The binder covers a mostly helical surface of a Streptomyces tetratricopeptide repeat-containing protein, where hydrophobic side chains lie among acidic and basic ones. The binder is a nanobody, and residues are numbered sequentially along each chain, not by an antibody scheme. Every structure and outcome here is a computed prediction, not an experimental measurement.

Target sequence: METAVQSCRTAGPGAPAGVRALLYGRLAWAYAAAGNVSETERALNTAEAVLGEAGGVPEPDWATWDGNGLQIMTARCWTELRRPLRAIPVLEDVLARYDDTHARDKSLYLSWLADSYLAAGEIEQAATTADRVLELSAGVASVRPRRRIAPVLQGLSAHRTVPAVAEALDRAGG

Starting nanobody: DVQLQASGGGSVQAGGSLRLSCVASQNLSNLFAVGWYRQVPGSQRERVALIIMSRASYAGSVEGRFTISRDNAKNSIYLQMNNLKPEDSAVYYCRAANDSDYWGQGTQVTVSS

Computed backbone of the complex, before any changes:
């Protein structure tokens, strides 16, 4: 928290807009990890405003990770703060642009989406998404997507009569 | 609470255009995400175009053909749909989201080949 706040203050308004936006994104994550909803929202809005200053014209997605970087941080923050109705539309938009060749990142973002669907009470969508995480992460060296999805699968276990849930739990067992 | 009413659907020939409108009962500028989804019977709703915070984004299948816009003075969201294809035929729903999820009643778009 303090380091992220101090970095934003140290950079000041004279720093390049991309640097300032990144730092406000990191500040937003620090507030989200601390459970502070209003400061998270303020930091994310500031990051967006700073990115608007950088272009004046929409930036092409291919030119920067930041074409999606703010959206990814936004989704991460709202997932952490348990605000699924904010997280879901951002995640759906981000994931529409990811293909399976980025399996590590895609499976992580899908795990956030599954968690958010479960939190919103969308059981079938949570199960379908969790099954996709398991499928996609089977070929990935990182254990993080599988660790991230485990609490979602636990929450789904109460809904075994839903066919999509049964399928996801069966894949998790195998 | 936000109530959303969608309109502007209809039937057109392939290559034609339609403009959808969604009028909200409250100020849209305080909502986190607003935009349009579509659904073909037997399928799940799919994202078409969203304004999230202040940034517009589009499904790949409609990018370059559809344009989303917002008029805060009229509490309205628009979807300009150009160069329509038969695969664009669906019920189109406007959506607004913050800590609650609001959906319009839908408007039918039918594109004949």
């Amino acid at each position: 928290m303090e380091t992220a706040v101090q970095s934003c203050r140290t950079a000041g308004p004279g720093a390049p807009a991309g640097v300032r936006a990144l730092l406000y994104g990191r500040l937003a994550w620090a507030y989200a990890a601390a459970g502070n909803v209003s400061e998270t929202e303020r930091a994310l809005n500031t990051a967006e405003a700073v990115l608007g200053e950088a272009g004046g014209v929409p930036e092409p997605d291919w030119a920067t990770w930041d074409g999606n970087g703010l959206q990814i941080m936004t989704a991460r923050c709202w997932t952490e703060l348990r605000r699924p109705l904010r997280a879901i539309p951002v995640l759906e938009d981000v994931l529409a642009r990811y293909d399976d060749t980025h399996a590590r990142d895609k499976s992580l973002y899908l795990s956030w989406l599954a968690d958010s669907y479960l939190a919103a009470g969308e059981i079938e969508q949570a199960a379908t998404t969790a099954d996709r995480v398991l499928e996609l992460s089977a070929g990935v060296a990182s254990v993080r997507p599988r660790r991230r999805i485990a609490p979602v699968l636990q929450g789904l276990s109460a809904h075994r009569t839903v066919p999509a849930v049964a399928e996801a739990l069966d894949r998790a067992g195998g | 609470d936000v109530q959303l009413q969608a309109s502007g659907g209809g039937s057109v020939q392939a290559g034609g255009s339609l403009r959808l409108s969604c009028v909200a009962s409250q100020n849209l500028s305080n909502l986190f995400a607003v935009g349009w989804y579509r659904q073909v019977p037997g399928s799940q709703r799919e994202r078409v175009a969203l304004i999230i915070m202040s940034r517009a984004s589009y499904a790949g299948s409609v990018e370059g053909r559809f344009t989303i816009s917002r008029d805060n003075a009229k509490n309205s969201i628009y979807l300009q749909m150009n160069n329509l294809k038969p695969e664009d035929s669906a019920v189109y729903y406007c959506r607004a989201a913050n800590d609650s999820d609001y959906w319009g009643q839908g408007t039918q778009v039918t594109v004949s080949s």

At the start, the binder's CDR1 loop sets Phe32 against a hydrophobic patch, CDR2 reaches the target's Glu48 and Asp93, and CDR3 meets the target's Arg83, Leu85 and Arg86. Each mutant is made from the best design so far and compared with it.

## Positions 55 and 98

Problem: Is predicted binding impaired by histidine in place of Arg55 together with tryptophan in place of Asn98?

Solution: Yes, it is impaired. Arg55 in CDR2 hydrogen-bonds to the backbone of the target's Gly67, and Asn98 in CDR3 to the target's Arg86. The mutant has no reliable pose, and neither edit can be blamed alone. Both are dropped.

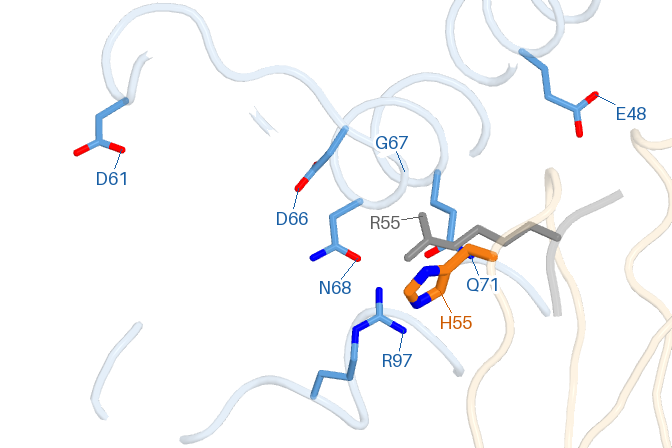
Histidine in place of Arg55 near the target's Gly67, Gln71 and Arg97, with the old side chain gray, the new one orange and target residues blue. These views use one predicted model apiece and draw its polar contacts as dashes; the description keeps to bonds found in a majority of the models.

## Position 50

Problem: Any predicted binding penalty from tryptophan in place of Leu50?

Solution: Yes, a penalty. Leu50 in CDR2 only grazes the target's Pro89, and with tryptophan the binder finds no convincing placement. The large ring system may not fit here. Leucine stays.

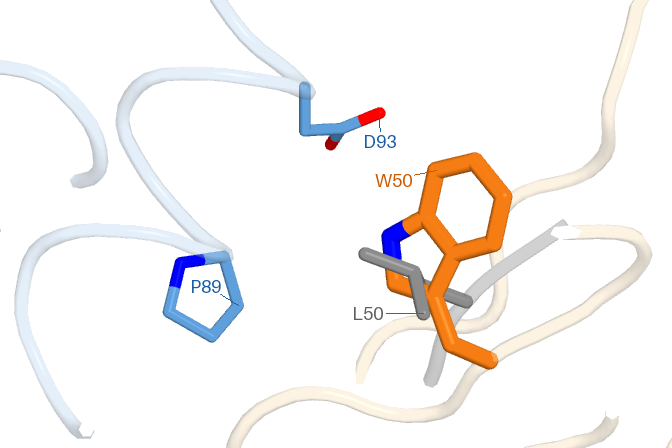
Tryptophan in place of Leu50, with the target's Pro89 and Asp93.

## Position 32

Problem: Could you tell me whether aspartate in place of Phe32 improves the modelled affinity?

Solution: No, modelled affinity drops. Phe32 packs against the target's Thr74, Trp78, Arg86 and Val90, whereas the mutant's pose is uncertain. A short, charged side chain probably cannot cover this largely nonpolar patch, so phenylalanine remains.

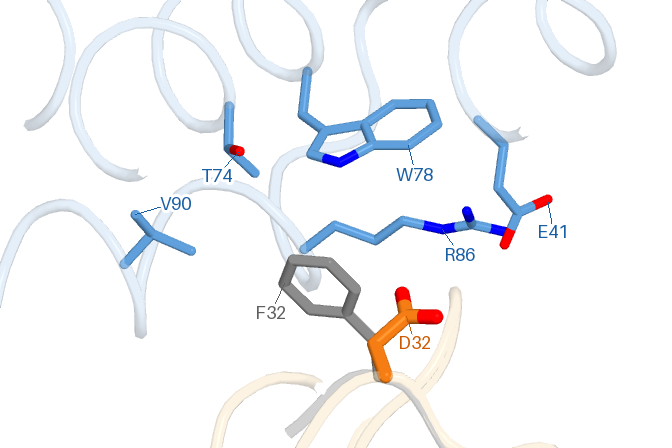
Aspartate in place of Phe32, laid onto the earlier pose beside the target's Thr74, Trp78, Arg86 and Val90.

## Position 98

Problem: Is expected binding impaired by glutamine in place of Asn98?

Solution: Yes, it suffers. Asn98 hydrogen-bonds to the target's Arg86, and glutamine leaves no trustworthy pose. The amide is the same but reaches one carbon farther, which suggests that length matters here. Asparagine is retained.

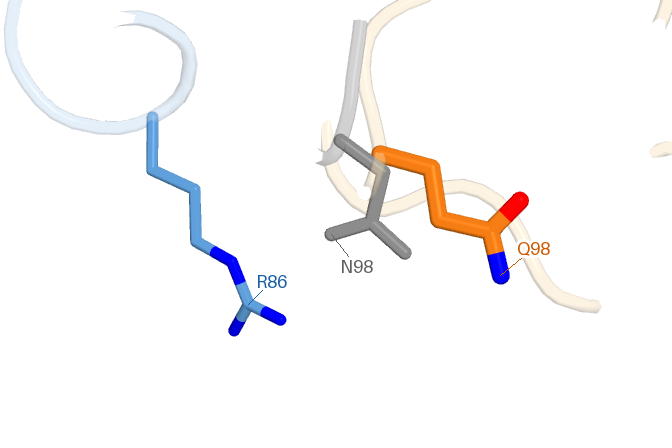
Glutamine in place of Asn98, laid onto the earlier pose beside the target's Arg86.

## Position 101

Problem: Any predicted penalty from glycine in place of Asp101?

Solution: None; it's a large predicted bonus. Asp101 in CDR3 presses on the target's Leu85, which glycine hardly touches. Taking a polar group away from a hydrophobic side chain may help, as may the added backbone freedom. The binder's Arg55 also loses its close approach to the like-charged Arg97 of the target. Gly101 is carried forward.

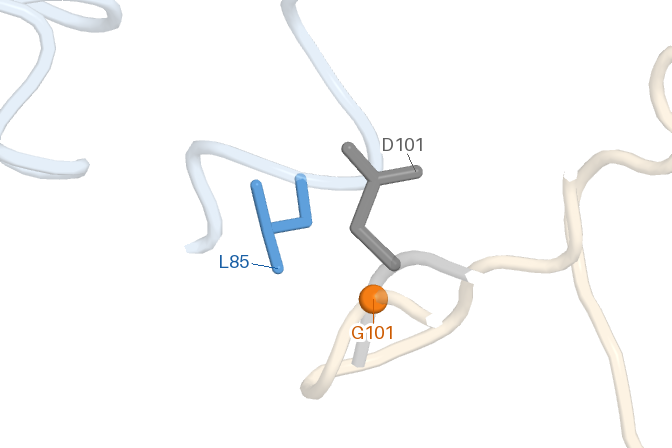
Glycine in place of Asp101, with the target's Leu85.

## Positions 50 and 101

Problem: Does modelled affinity improve with phenylalanine in place of Leu50 and aspartate in place of Gly101?

Solution: No, it falls sharply. Leu50 now rests on the target's Pro89 and Gly101 skims its Leu85, but the mutant cannot be placed with confidence. Restoring aspartate undoes a helpful edit, so phenylalanine's share of the loss is unclear. Neither is kept.

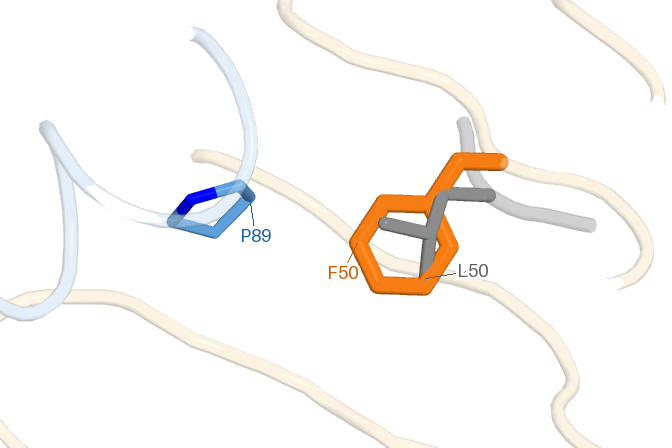
Phenylalanine in place of Leu50, with the target's Pro89.

## Position 100

Problem: Is predicted binding impaired by isoleucine in place of Ser100?

Solution: No, it's roughly preserved. Either side chain at this CDR3 position merely brushes the target's Leu85, so the extra hydrophobic bulk seems to go unused. The binder's Met53 gains packing against the target's Asn45, with no evident benefit. Serine stays.

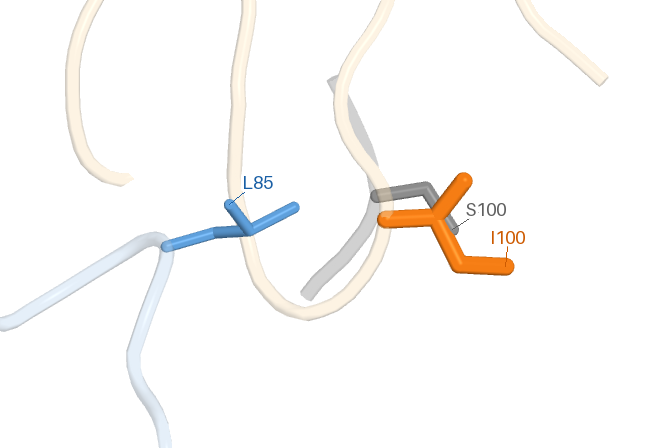
Isoleucine in place of Ser100, with the target's Leu85.

## Position 55

Problem: Any computed binding penalty from proline in place of Arg55?

Solution: Yes, a heavy one. In the best design so far, Arg55 makes only glancing contact with the target's Glu48, Gly67 and Gln71, yet proline leaves no dependable pose. Those light contacts explain little, though proline's rigid ring may distort CDR2. The edit is discarded.

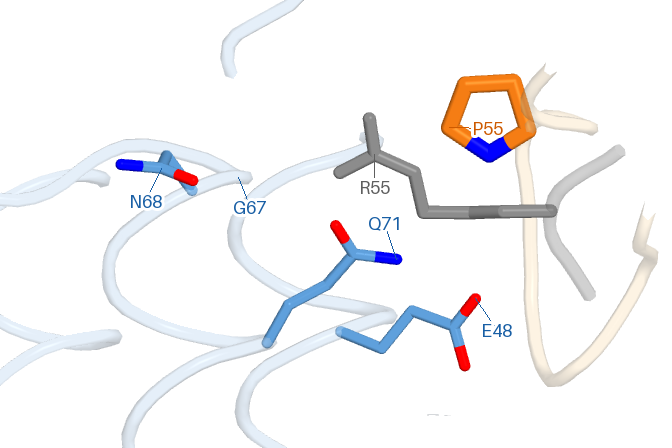
Proline in place of Arg55, with the target's Glu48, Gly67 and Gln71.

## Positions 28 and 57

Problem: I'd be obliged to know whether isoleucine in place of Leu28, with valine in place of Ser57, improves predicted affinity.

Solution: Yes, predicted affinity improves. Position 28 in CDR1 has no lasting target contact before or after. In CDR2, valine gives up serine's hydrogen bond to the target's Asp93 but still packs against it. These contacts don't explain the gain, and neither edit is tested alone. Both are carried forward.

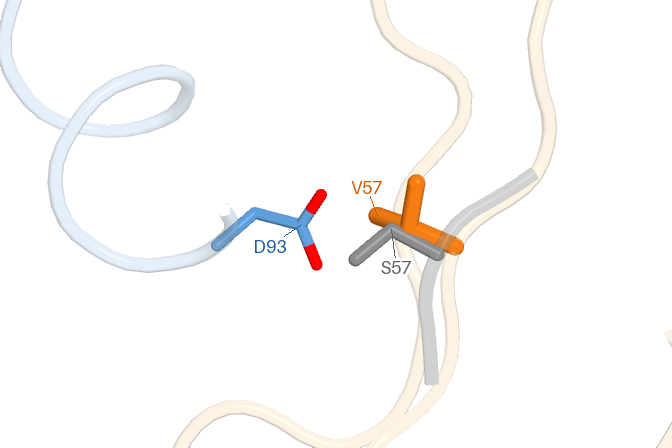
Valine in place of Ser57, with the target's Asp93.

## Position 101

Problem: Is modelled binding impaired by asparagine in place of Gly101?

Solution: Yes, severely. Asparagine packs against the target's Leu85, which glycine scarcely reaches. Since this neutral side chain fares poorly, as aspartate does, charge alone is unlikely to be the trouble. Crowding, polarity beside leucine or a backbone that needs glycine could each account for both results. Glycine stays.

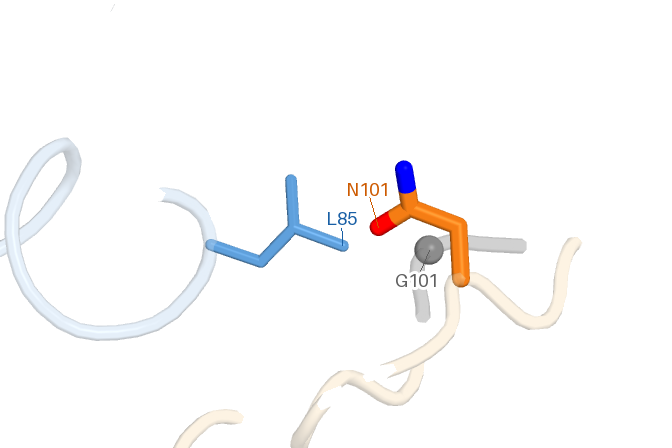
Asparagine in place of Gly101, with the target's Leu85.

## Position 97

Problem: Any expected binding penalty from isoleucine in place of Ala97?

Solution: None; the prediction is a bonus. Alanine in CDR3 just reaches the target's Leu85, while isoleucine packs against it, a hydrophobic pairing that plausibly explains the gain. Elsewhere, the binder's Arg55 settles against the target's Gln71, and the binder's Ala33 loses its packing on the target's Pro89. Ile97 joins the best design so far.

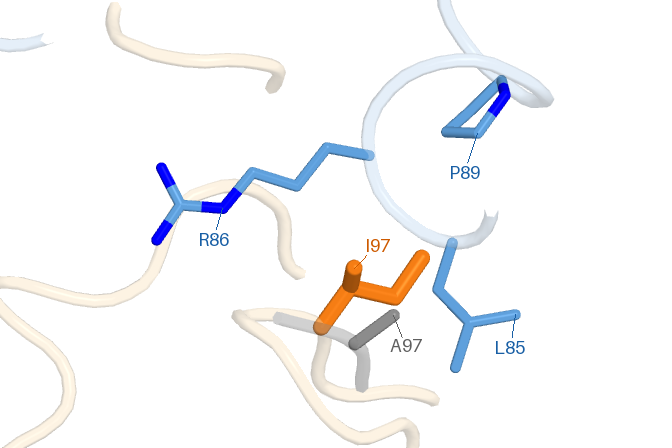
Isoleucine in place of Ala97, with the target's Leu85, Arg86 and Pro89.

## Position 52

Problem: Could you say whether valine in place of Ile52 improves computed affinity?

Solution: No, computed affinity drops steeply. Ile52 in CDR2 sits against the target's Pro89 and Val90, and valine, one carbon smaller, only grazes them. The loosening appears to spread: the binder's Phe32 and Arg55 lose their packing on the target's Thr74 and Gln71, respectively. A new hydrogen bond from the binder's Gln44 to the target's Glu124 does not compensate. Isoleucine remains.

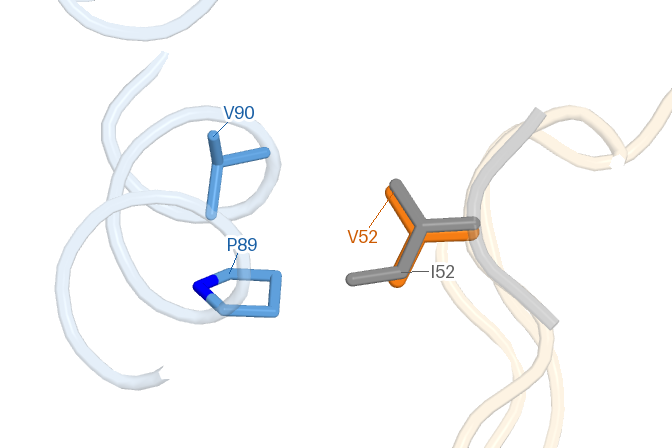
Valine in place of Ile52, with the target's Pro89 and Val90.

## Positions 55 and 101

Problem: Is predicted binding impaired by glutamate in place of Arg55 plus arginine in place of Gly101?

Solution: Yes, badly. Besides packing on the target's Gln71, Arg55 now forms a salt bridge with its Asp93, despite lying near its Arg97. The mutant has no credible pose. Glutamate could repel Asp93 and the new arginine could crowd the target's Leu85, but their effects cannot be separated. Both edits are dropped.

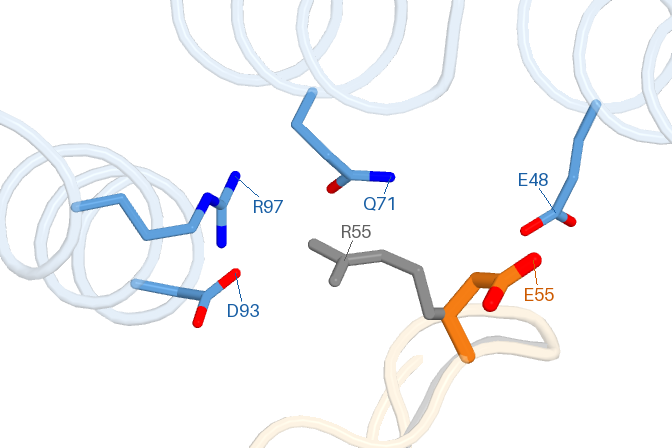
Glutamate in place of Arg55, laid onto the earlier pose beside the target's Glu48, Gln71, Asp93 and Arg97.

## Position 31

Problem: Any modelled binding penalty from phenylalanine in place of Leu31?

Solution: None to speak of, and no bonus either. Neither side chain at this CDR1 position stays in contact with the target, which probably explains the indifference. Leucine is kept.

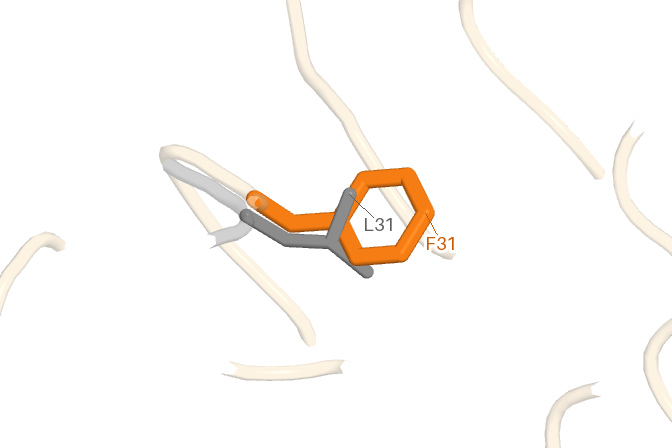
Phenylalanine in place of Leu31, with no target residue close enough to be drawn.

## Position 55

Problem: Does serine in place of Arg55 improve the expected affinity?

Solution: No, expected affinity falls a long way. Serine hydrogen-bonds to the target's Glu48 but gives up arginine's packing on Gln71 and salt bridge with Asp93. The binder's Met53 also loses its packing on the target's Asn45. Arginine's reach and charge seem to outweigh its nearness to the target's Arg97, so it stays.

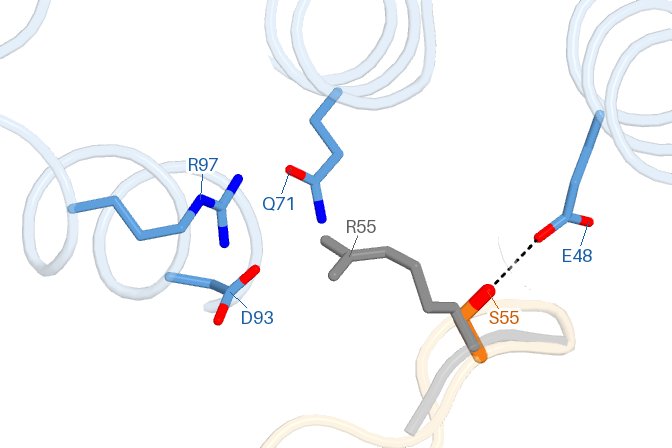
Serine in place of Arg55, with the target's Glu48, Gln71, Asp93 and Arg97.

## Positions 53 and 55

Problem: Is computed binding impaired by asparagine in place of Met53 along with glutamate in place of Arg55?

Solution: Yes, greatly. Met53 in CDR2 lies across the target's Leu44, Asn45 and Glu48, and Arg55 pairs with its Asp93. The mutant has no well-defined pose. Shortening the methionine and reversing the arginine's charge could each do harm, but neither is isolated. Both edits are set aside.

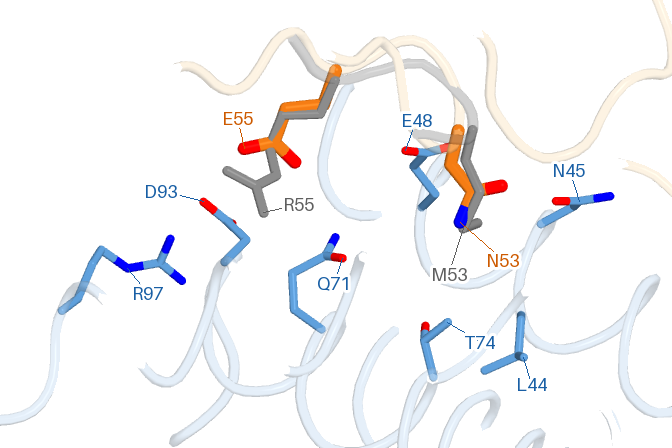
Asparagine in place of Met53 and glutamate in place of Arg55, laid onto the earlier pose near the target's Leu44, Asn45, Glu48 and Asp93.

## Position 99

Problem: Any predicted binding penalty from alanine in place of Asp99?

Solution: Yes, a large penalty. Asp99 in CDR3 forms salt bridges with the target's Arg83 and Arg86. Alanine keeps only a faint touch on Arg86, and the pose shifts, suggesting that the charge pairing anchors the binder. Aspartate stays.

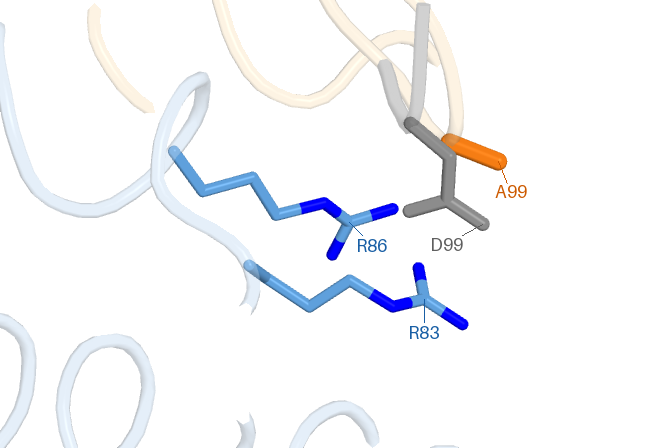
Alanine in place of Asp99, with the target's Arg83 and Arg86.

## What this target wants

The best design overall has isoleucine in place of Leu28, valine in place of Ser57, isoleucine in place of Ala97 and glycine in place of Asp101. Its predicted binding is far better than the starting design's, and its interface is modelled with confidence.

Final nanobody: DVQLQASGGGSVQAGGSLRLSCVASQNISNLFAVGWYRQVPGSQRERVALIIMSRAVYAGSVEGRFTISRDNAKNSIYLQMNNLKPEDSAVYYCRAINDSGYWGQGTQVTVSS

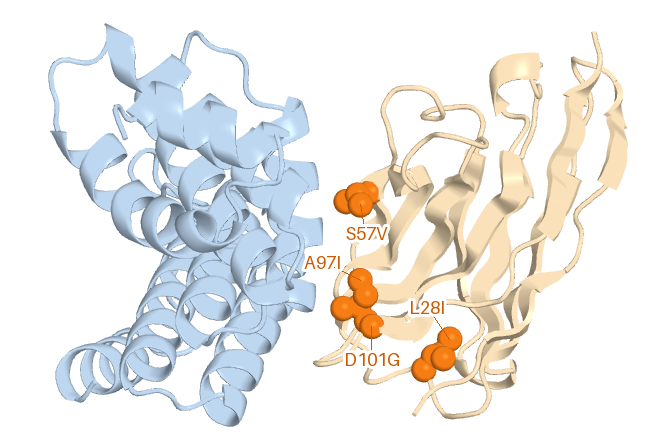
The whole final complex, with the target pale blue, the binder pale orange and the side chains that differ from the start as orange spheres.

The predictions favor well-fitted hydrophobic side chains on the target's nonpolar patches: the binder's Phe32 on Trp78 and Val90, its Ile52 on Pro89 and Val90, and its Ile97 on Leu85. They also favor matched polar partners, with the binder's Asp99 against Arg83 and Arg86, its Asn98 against Arg86, and its long, positive Arg55 reaching Gln71 and Asp93. The binder's Met53 and Ser54 meet the target around Glu48, and its Val57 rests on Asp93, though none of these is tested alone.

The predictions argue against aspartate at binder position 32, tryptophan at 50, a shorter side chain at 52, a longer amide at 98, and giving up the charged residues at 55 or 99. Extra bulk at 31 or 100 brings no expected gain, and at 101 glycine is favored over aspartate or asparagine.